The starting design was an antibody Fv set against the MTTase N-terminal domain of tRNA-2-methylthio-N(6)-dimethylallyladenosine synthase from Syntrophobacter fumaroxidans. All structures and binding effects here were computed, not measured in a laboratory.

Target: RYLYVRTFGCQMNEYDSQRALRLLCAVGYRPTSDIADADVIFLNTCSVRDKAEQKVYSFLGRLRRLKAHRPWLKIVVAGCVAQQLGDGLLKRFEHVDLVVGTRGIGSIASLLEEVER

Starting design: VH: QVQLQQSGPRLVRPSQTLSLTCAISGDSVSNLGSSWSWIRQSPSRGLEWLGRTTAVLPGENDYAVSVKSRITVNPDTSRNQFTLQLNSVTPEDTALYYCARLHRANPERPRRYFDYWGQGTLVTVSS VL: QSALTQPASVSGSPGQSITISCTGTSSDIGLGYAVNWYQQHPDKAPKVLLYEDSKRASGVSSRFSGSKSGNTASLTISGLQAEDQADYHCSSDPFTNEIVFGGGTKLTVL

This is the structural model for those sequences.
């Protein structure tokens, strides 16, 4: 099962993204740099200026078509935007499967397993 | 059988735009299982991946940090090809340029390597 | 973004085994990103030998084998032959979702 990670924002987001990647790889995921191979897409976001949030929303919007062709695909949104909006993200972007706040990164493997049930 | 055929100028002046084309036969630039890259080679830097385009996420190209301010890779579905545009070139952009396919044969057994390469185009940047 | 380190050159005699290393970082090879190996003869495009660390591409001799441990991948060529004289390149992915190549290794068969 392949994991694609995209990080929007600062150095602290990159640290959290690598941590999430290591935790998921420890339970059997393999990383990919090509979104065409992904079975799970992990987006790590930062609460910054409105322009940066629009890039995240635009990217999320484009993932809708990808998931339509690949119904097994799981989309995870994490980071500050996920922390601020919580379940509101799931209402705006119905193709998103899991929203993880900054404090939830350490539980990413168990949370993703719950989603796949 | 997949074949990549390159075309474009061999000499480009500094500050101009380097433009190359890669025509595809035996596959489609729109194939969701493939991505399409430009790679260059020089004695000083070896092989250097420049960027890619992929049909699964149109408009979301990946570019190498070293060139991302100057590069555009565009698919052309009607002609079944993709192009490289590299702006504001300098003599350091002199290299042998390749296009290449990264292909996944099926979801269960991905083969993620550059399996087909163009013939190469030696581009010289000088006045 | 990380660079992959390969020896600039290696040499061996026909029939010997040689190994070429490819060392990355904890943010590419060390994170588990796949390593591919390419062979390039003069005036030719590179040709894949190994993918996903150790899997041989179609038509590649069993004399070519690969392994990966920690931040380092290795290509081993056993039963060295004159036609193995070429440049060898490794590739992997940094965390930033780019693709990077090693500097390349020139193999000379004595």
């Amino acid at each position: 099962r392949y994991l694609y990670v995209r990080t929007f924002g600062c150095q602290m987001n990159e640290y959290d993204s690598q941590r999430a990647l290591r935790l998921l790889c420890a339970v059997g995921y393999r990383p990919t740099s090509d979104i065409a191979d992904a079975d799970v897409i992990f987006l790590n976001t930062c609460s910054v200026r409105d322009k940066a949030e629009q890039k995240v929303y635009s990217f999320l919007g484009r993932l809708r078509r990808l998931k339509a062709h690949r119904p097994w695909l799981k989309i995870v949104v994490a980071g500050c935007v996920a922390q601020q909006l919580g379940d509101g993200l799931l209402k705006r972007f119905e193709h998103v499967d899991l929203v993880v706040g900054t404090r939830g990164i350490g539980s990413i493997a168990s949370l993703l397993e719950e989603v796949e049930r | 059988q997949v074949q990549l055929q390159q075309s474009g100028p061999r000499l480009v002046r500094p500050s101009q735009t380097l433009s190359l084309t890669c025509a595809i036969s035996g596959d489609s630039v729109s194939n969701l299982g493939s991505s399409w890259s430009w790679i260059r080679q020089s004695p000083s830097r070896g092989l250097e991946w420049l960027g890619r385009t992929t049909a699964v996420l149109p408009g979301e190209n990946d570019y190498a940090v070293s060139v991302k301010s100057r590069i555009t890779v565009n698919p052309d579905t009607s002609r079944n090809q993709f192009t490289l545009q590299l702006n504001s070139v300098t003599p350091e952009d002199t290299a042998l340029y390749y296009c290449a396919r990264l292909h996944r044969a099926n979801p269960e057994r991905p083969r993620r390597y550059f399996d087909y390469w163009g013939q190469g185009t030696l581009v010289t940047v000088s006045s | 973004q990380s660079a992959l380190t390969q020896p600039a050159s290696v040499s061996g005699s026909p029939g010997q085994s040689i190994t070429i290393s490819c060392t990355g970082t904890s943010s590419d090879i060390g994170l588990g990103y796949a390593v591919n190996w390419y062979q390039q003869h003069p005036d030719k495009a590179p040709k894949v030998l190994l993918y996903e660390d150790s899997k041989r591409a179609s038509g590649v001799s069993s004399r070519f084998s690969g392994s990966k441990s920690g931040n380092t991948a290795s290509l081993t060529i056993s039963g060295l032959q004159a036609e193995d004289q070429a440049d060898y390149h490794c590739s992997s992915d940094p965390f930033t979702n780019e693709i990077v190549f090693g500097g390349g290794t020139k193999l000379t068969v004595l």

H: and L: mark the binder's heavy and light chains, and unprefixed residues are the target's. Numbering is sequential along each chain, not by an antibody scheme.

H:Leu57 sat against Ile35, Phe59, Arg62 and Leu63, while L:Leu31, L:Tyr33 and L:Phe95 gathered around Leu21. Both chains reached the largely polar stretch from Thr32 to Asp37. This design was the first baseline, the running best against which each step was compared.

## Step 1

H:E60Q and H:R104M removed charges from H:Glu60, salt-bridged to Arg6 and Arg62, and H:Arg104, salt-bridged to Asp37. The variant was predicted to be a far worse binder. It could not be placed reliably, perhaps because those ion pairs had helped orient the Fv.

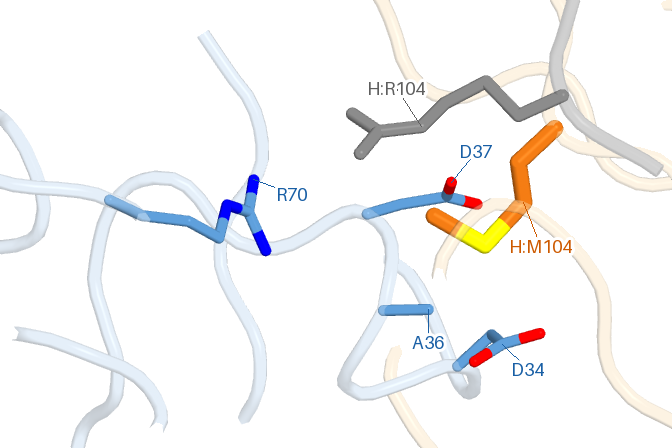
H:R104M overlaid on the earlier pose, with the old side chain gray, the new one orange, and target Asp34, Ala36, Asp37 and Arg70 blue. In every panel, a dashed line is a polar contact in that particular model; some don't hold up in repeat predictions, and the text doesn't count them.

## Step 2

H:R104Y replaced the same partner of Asp37, while H:P58A and L:S27M changed residues grazing Arg62 and Gln18, respectively. The computed consequence for complex formation was a large loss. No dependable pose emerged. The missing arginine was again a suspect, though not tested alone.

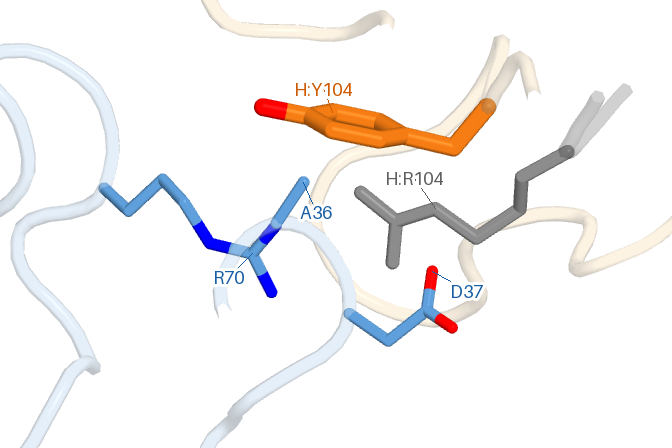
H:R104Y with target Ala36, Asp37 and Arg70.

## Step 3

H:E108R reversed the charge of a CDR-H3 residue with no lasting target contact. The prediction marked it as strongly affinity-lowering. The binding mode became uncertain, which the starting contacts did not explain.

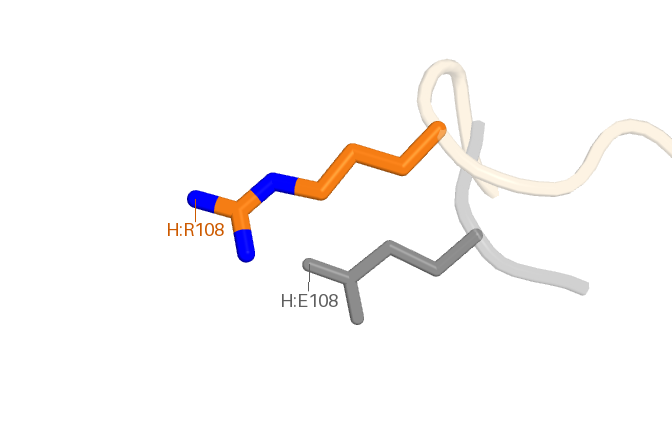
H:E108R, with no target residue near enough to draw.

## Step 4

H:R52Q shortened and neutralized an arginine hydrogen-bonded to the Ser33 backbone. Introducing it gave much looser predicted binding. There was no trustworthy pose to inspect, but glutamine may have lacked the reach or charge for this spot beside Asp34.

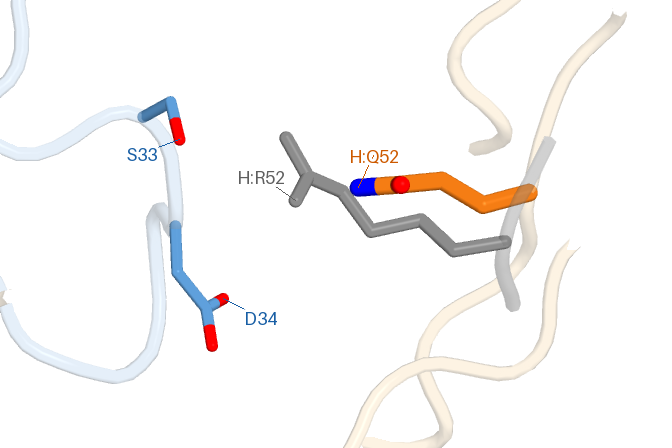
H:R52Q with target Ser33 and Asp34.

## Step 5

H:R112K altered an arginine bonded to Thr32 and Asp37, while L:G32D and L:D53G changed residues brushing Pro31 and Arg30. With these edits, affinity was expected to fall sharply. The Fv found no convincing placement. Lysine may have failed to reproduce arginine's hydrogen bonding, but either light-chain edit could have been responsible.

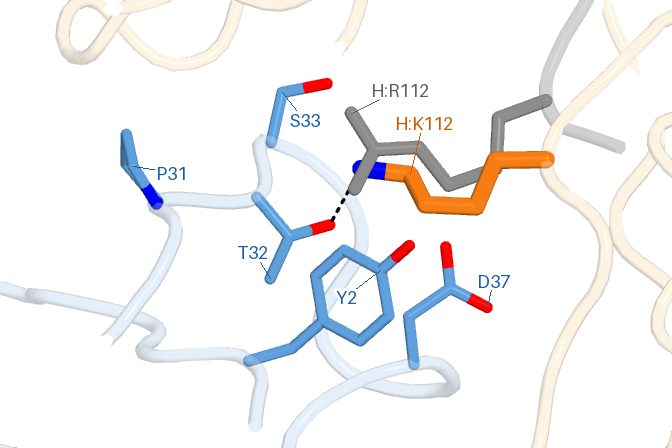
H:R112K with target Tyr2, Pro31, Thr32, Ser33 and Asp37.

## Step 6

H:L57F enlarged the leucine lying against Ile35 and Phe59. With it came L:A34H, at the edge of Arg30, and L:D93L, replacing a hydrogen-bond partner of Ser33. This was modelled as a much poorer binder. Its pose was unresolved, leaving crowding and the lost polar group as possible causes.

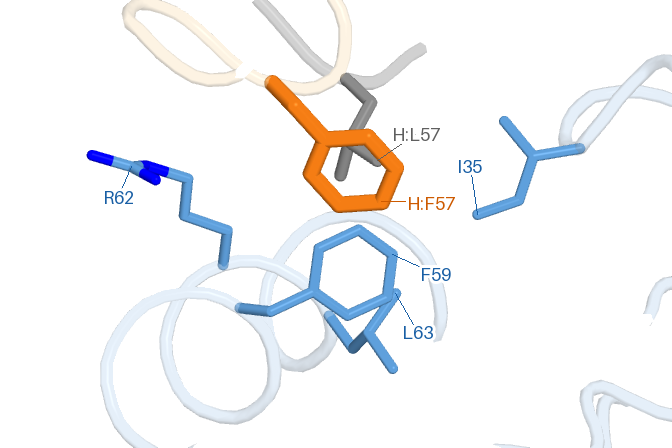
H:L57F with target Ile35, Phe59, Arg62 and Leu63.

## Step 7

H:L102N put an amide in place of a leucine that only skimmed Asp34. The predicted effect on complex formation was a gain, and this became the baseline. H:Asn102 hydrogen-bonded to Asp34 and Asp37, suggesting that a donor suited these carboxylates better than a hydrocarbon. Nearby contacts shifted too: H:Val56 reached Ile35, and H:Arg104 let go of the Ala36 backbone.

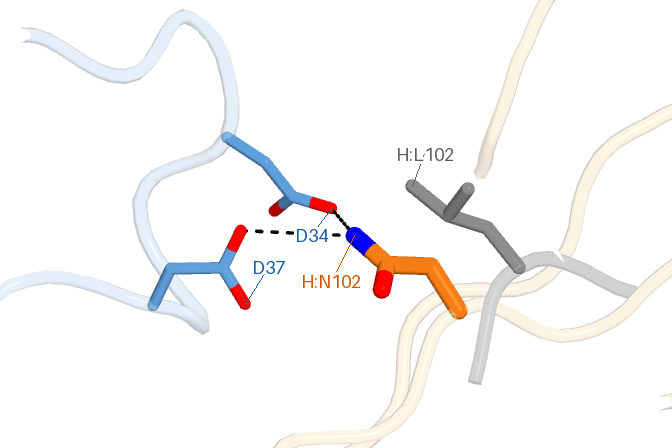
H:L102N with target Asp34 and Asp37.

## Step 8

H:T54L changed a residue lightly touching Ile35 and Ala36, H:E108R revisited the noncontacting glutamate, and L:D93S shortened a residue bonded to Ser33's side chain and backbone. The trio was computed to be affinity-enhancing and was carried forward.

L:Ser93 kept a hydrogen bond to Ser33, H:Leu54 grazed Asp34 and Ile35, and H:Arg108 made no persistent contact. Shedding negative charge may have helped against an acidic stretch. However, H:E108R alone had done badly in step 3, so context apparently mattered and no single edit could be credited.

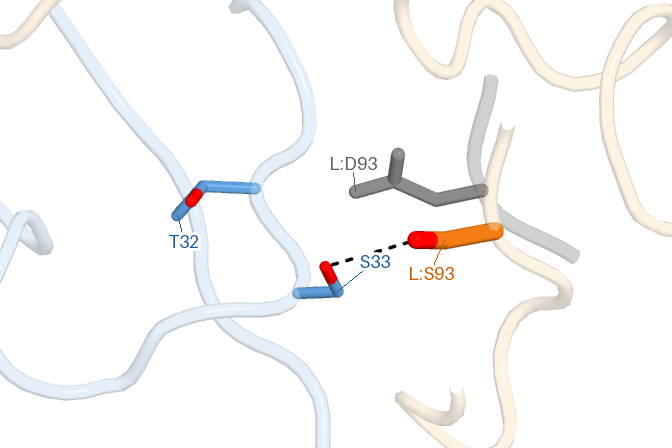
L:D93S with target Thr32 and Ser33.

## Step 9

H:L54S trimmed the leucine beside Asp34 and Ile35, together with H:A55P and H:N102R. H:Ala55 had no stable contact, and by now neither did H:Asn102. Introducing these left predicted binding steady, and the baseline stood. Of the new residues, only H:Arg102 reached the target, brushing Ser33 and Asp34, so probably little was gained or lost.

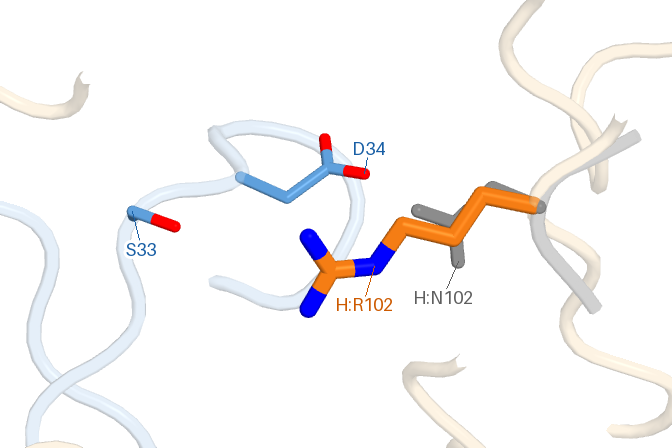
H:N102R with target Ser33 and Asp34.

## Step 10

H:L54H replaced that same loosely placed leucine, and L:P94N changed a proline with no regular target contact. Affinity was predicted to increase, and both edits joined the baseline.

H:His54 hydrogen-bonded to Asp34 and lay against Ile35, a plausible fit for a polar ring. L:Asn94 stayed off the target, but neighboring L:Phe95 picked up Val5 and Ser17. Either the histidine or an adjusted CDR-L3 could have supplied the benefit.

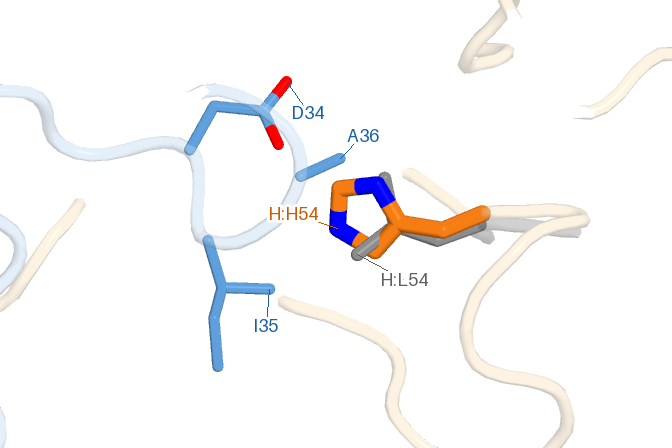
H:L54H with target Asp34, Ile35 and Ala36.

## Step 11

L:D53W put a large aromatic where aspartate had no sustained contact. The prediction was a neutral change, and it was not kept. Tryptophan also failed to engage, presumably leaving its bulk unused. Elsewhere, H:Arg104 gained a salt bridge to Asp34 as H:Arg112 lost its bridge to Asp37.

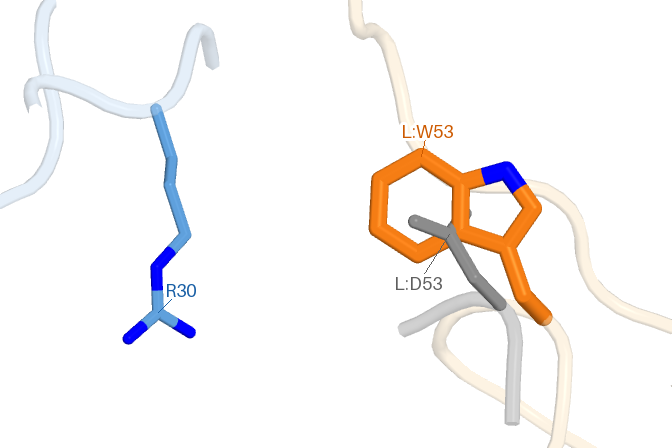
L:D53W with target Arg30.

## Step 12

H:R112T removed an arginine that leaned on Tyr2 and paired with Asp37, while L:I99H changed a residue skirting Ser33. The computed effect on complex formation was negligible, so the baseline remained. H:Thr112 scarcely reached Asp37 and L:His99 held no contact, suggesting that this salt bridge was dispensable here.

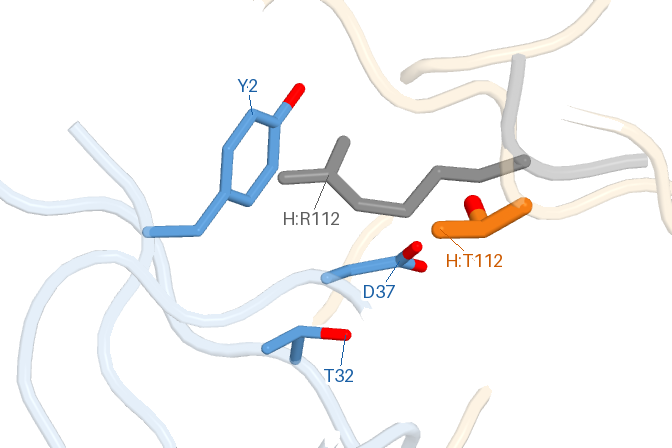
H:R112T with target Tyr2, Thr32 and Asp37.

## Step 13

H:H54S removed the ring touching Asp34 and Ile35. H:N102L and L:S93D restored starting residues at a noncontacting position and at Ser33's partner, respectively. The variant was predicted to be affinity-lowering and was dropped.

H:Ser54 lost touch with the target and H:Leu102 grazed Asp34. L:Asp93 actually engaged Ser33 more extensively than serine had, but its charge near Asp34, or either other edit, may have outweighed that.

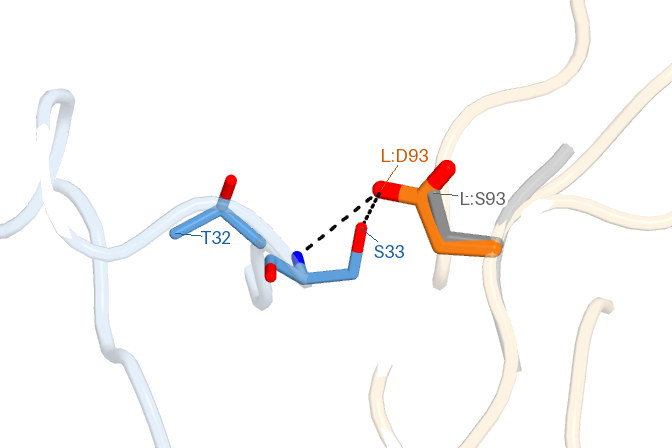
L:S93D with target Thr32 and Ser33.

## Step 14

H:H54T alone exchanged the histidine on Asp34 and Ile35 for the original threonine. With it, modelled binding held about level, and histidine stayed in the baseline. H:Thr54 merely brushed Ala36. Histidine's contacts therefore seemed optional, and step 10 may have owed more to removing leucine or to L:P94N.

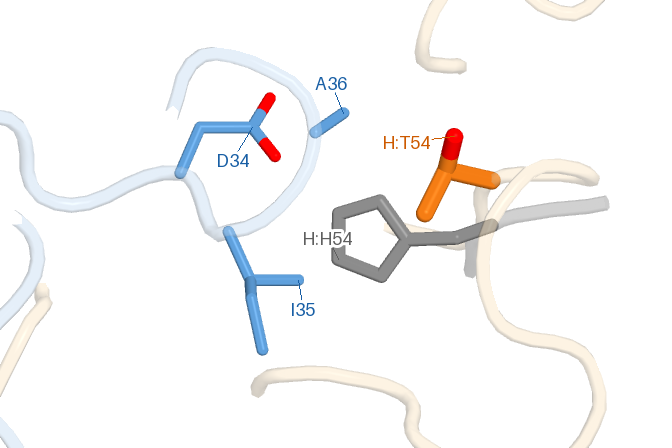
H:H54T with target Asp34, Ile35 and Ala36.

## Step 15

H:E60W and H:R112L replaced the glutamate paired with Arg6 and Arg62 and the arginine on Tyr2 and Asp37. Affinity was expected to stay put, and neither edit was adopted. H:Trp60 rested against Arg6, Ile35 and Phe59, while H:Leu112 disengaged. Aromatic packing may have compensated for the glutamate's lost salt bridges.

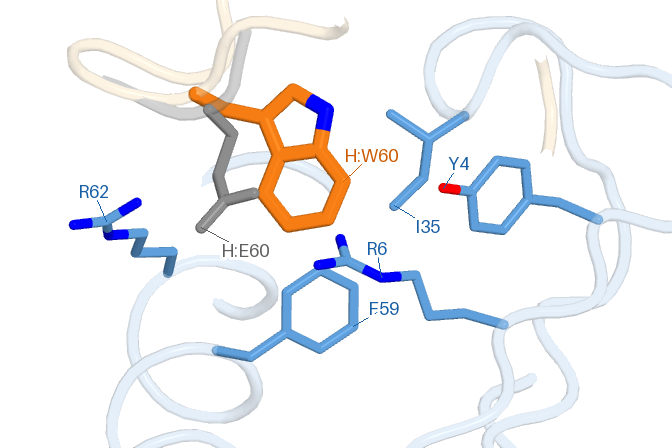
H:E60W with target Tyr4, Arg6, Ile35, Phe59 and Arg62.

## Step 16

H:H54E and L:S93D put acids at the positions bonded to Asp34 and Ser33, while H:P58K replaced a proline skimming Arg62 and Arg65. The result was predicted to be a far weaker binder and was discarded.

H:Glu54 sat close to the like-charged Asp34. Repulsion, perhaps compounded by L:Asp93, likely outweighed the added bonds, including one from the H:Lys58 backbone to Arg62.

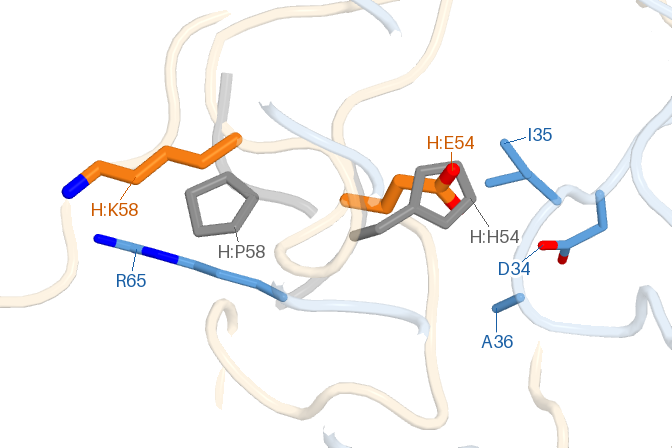
H:H54E and H:P58K with target Asp34, Ile35, Ala36 and Arg65.

## What the predictions favored

The best design came from step 10 and carried H:T54H, H:L102N, H:E108R, L:D93S and L:P94N. It was predicted to bind far better than the start, with a confidently modelled interface.

Final design: VH: QVQLQQSGPRLVRPSQTLSLTCAISGDSVSNLGSSWSWIRQSPSRGLEWLGRTHAVLPGENDYAVSVKSRITVNPDTSRNQFTLQLNSVTPEDTALYYCARNHRANPRRPRRYFDYWGQGTLVTVSS VL: QSALTQPASVSGSPGQSITISCTGTSSDIGLGYAVNWYQQHPDKAPKVLLYEDSKRASGVSSRFSGSKSGNTASLTISGLQAEDQADYHCSSSNFTNEIVFGGGTKLTVL

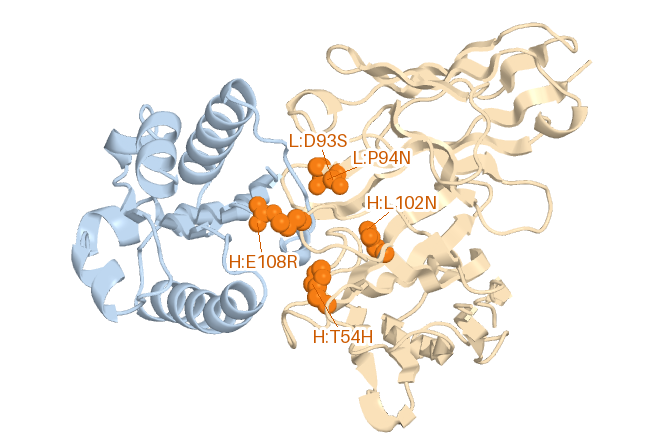
The final complex, with the target pale blue, the binder pale orange and side chains differing from the start as orange spheres.

Hydrophobic side chains carried much of this interface: H:Val56 on Ala36 and Leu66, H:Leu57 on Ile35 and Leu63, and L:Leu31, L:Tyr33 and L:Phe95 around Leu21. None was tested alone. In the final model, H:Pro107 and H:Arg108 also lay against Trp72.

Around Ser33, Asp34 and Asp37, the predictions favored positive or neutral polar partners. These were arginine at H:52 and probably H:104, asparagine over leucine at H:102, histidine or threonine at H:54, and probably serine at L:93. In the improved background, H:112 did not need arginine, and H:60 accepted glutamate for ion pairing or, alongside H:R112L, tryptophan for packing.

The predictions argued against giving up H:Arg52 and, on the evidence of combined edits, against losing H:Arg104 or placing acids at H:54 and L:93, even where an acid offered extra hydrogen bonding.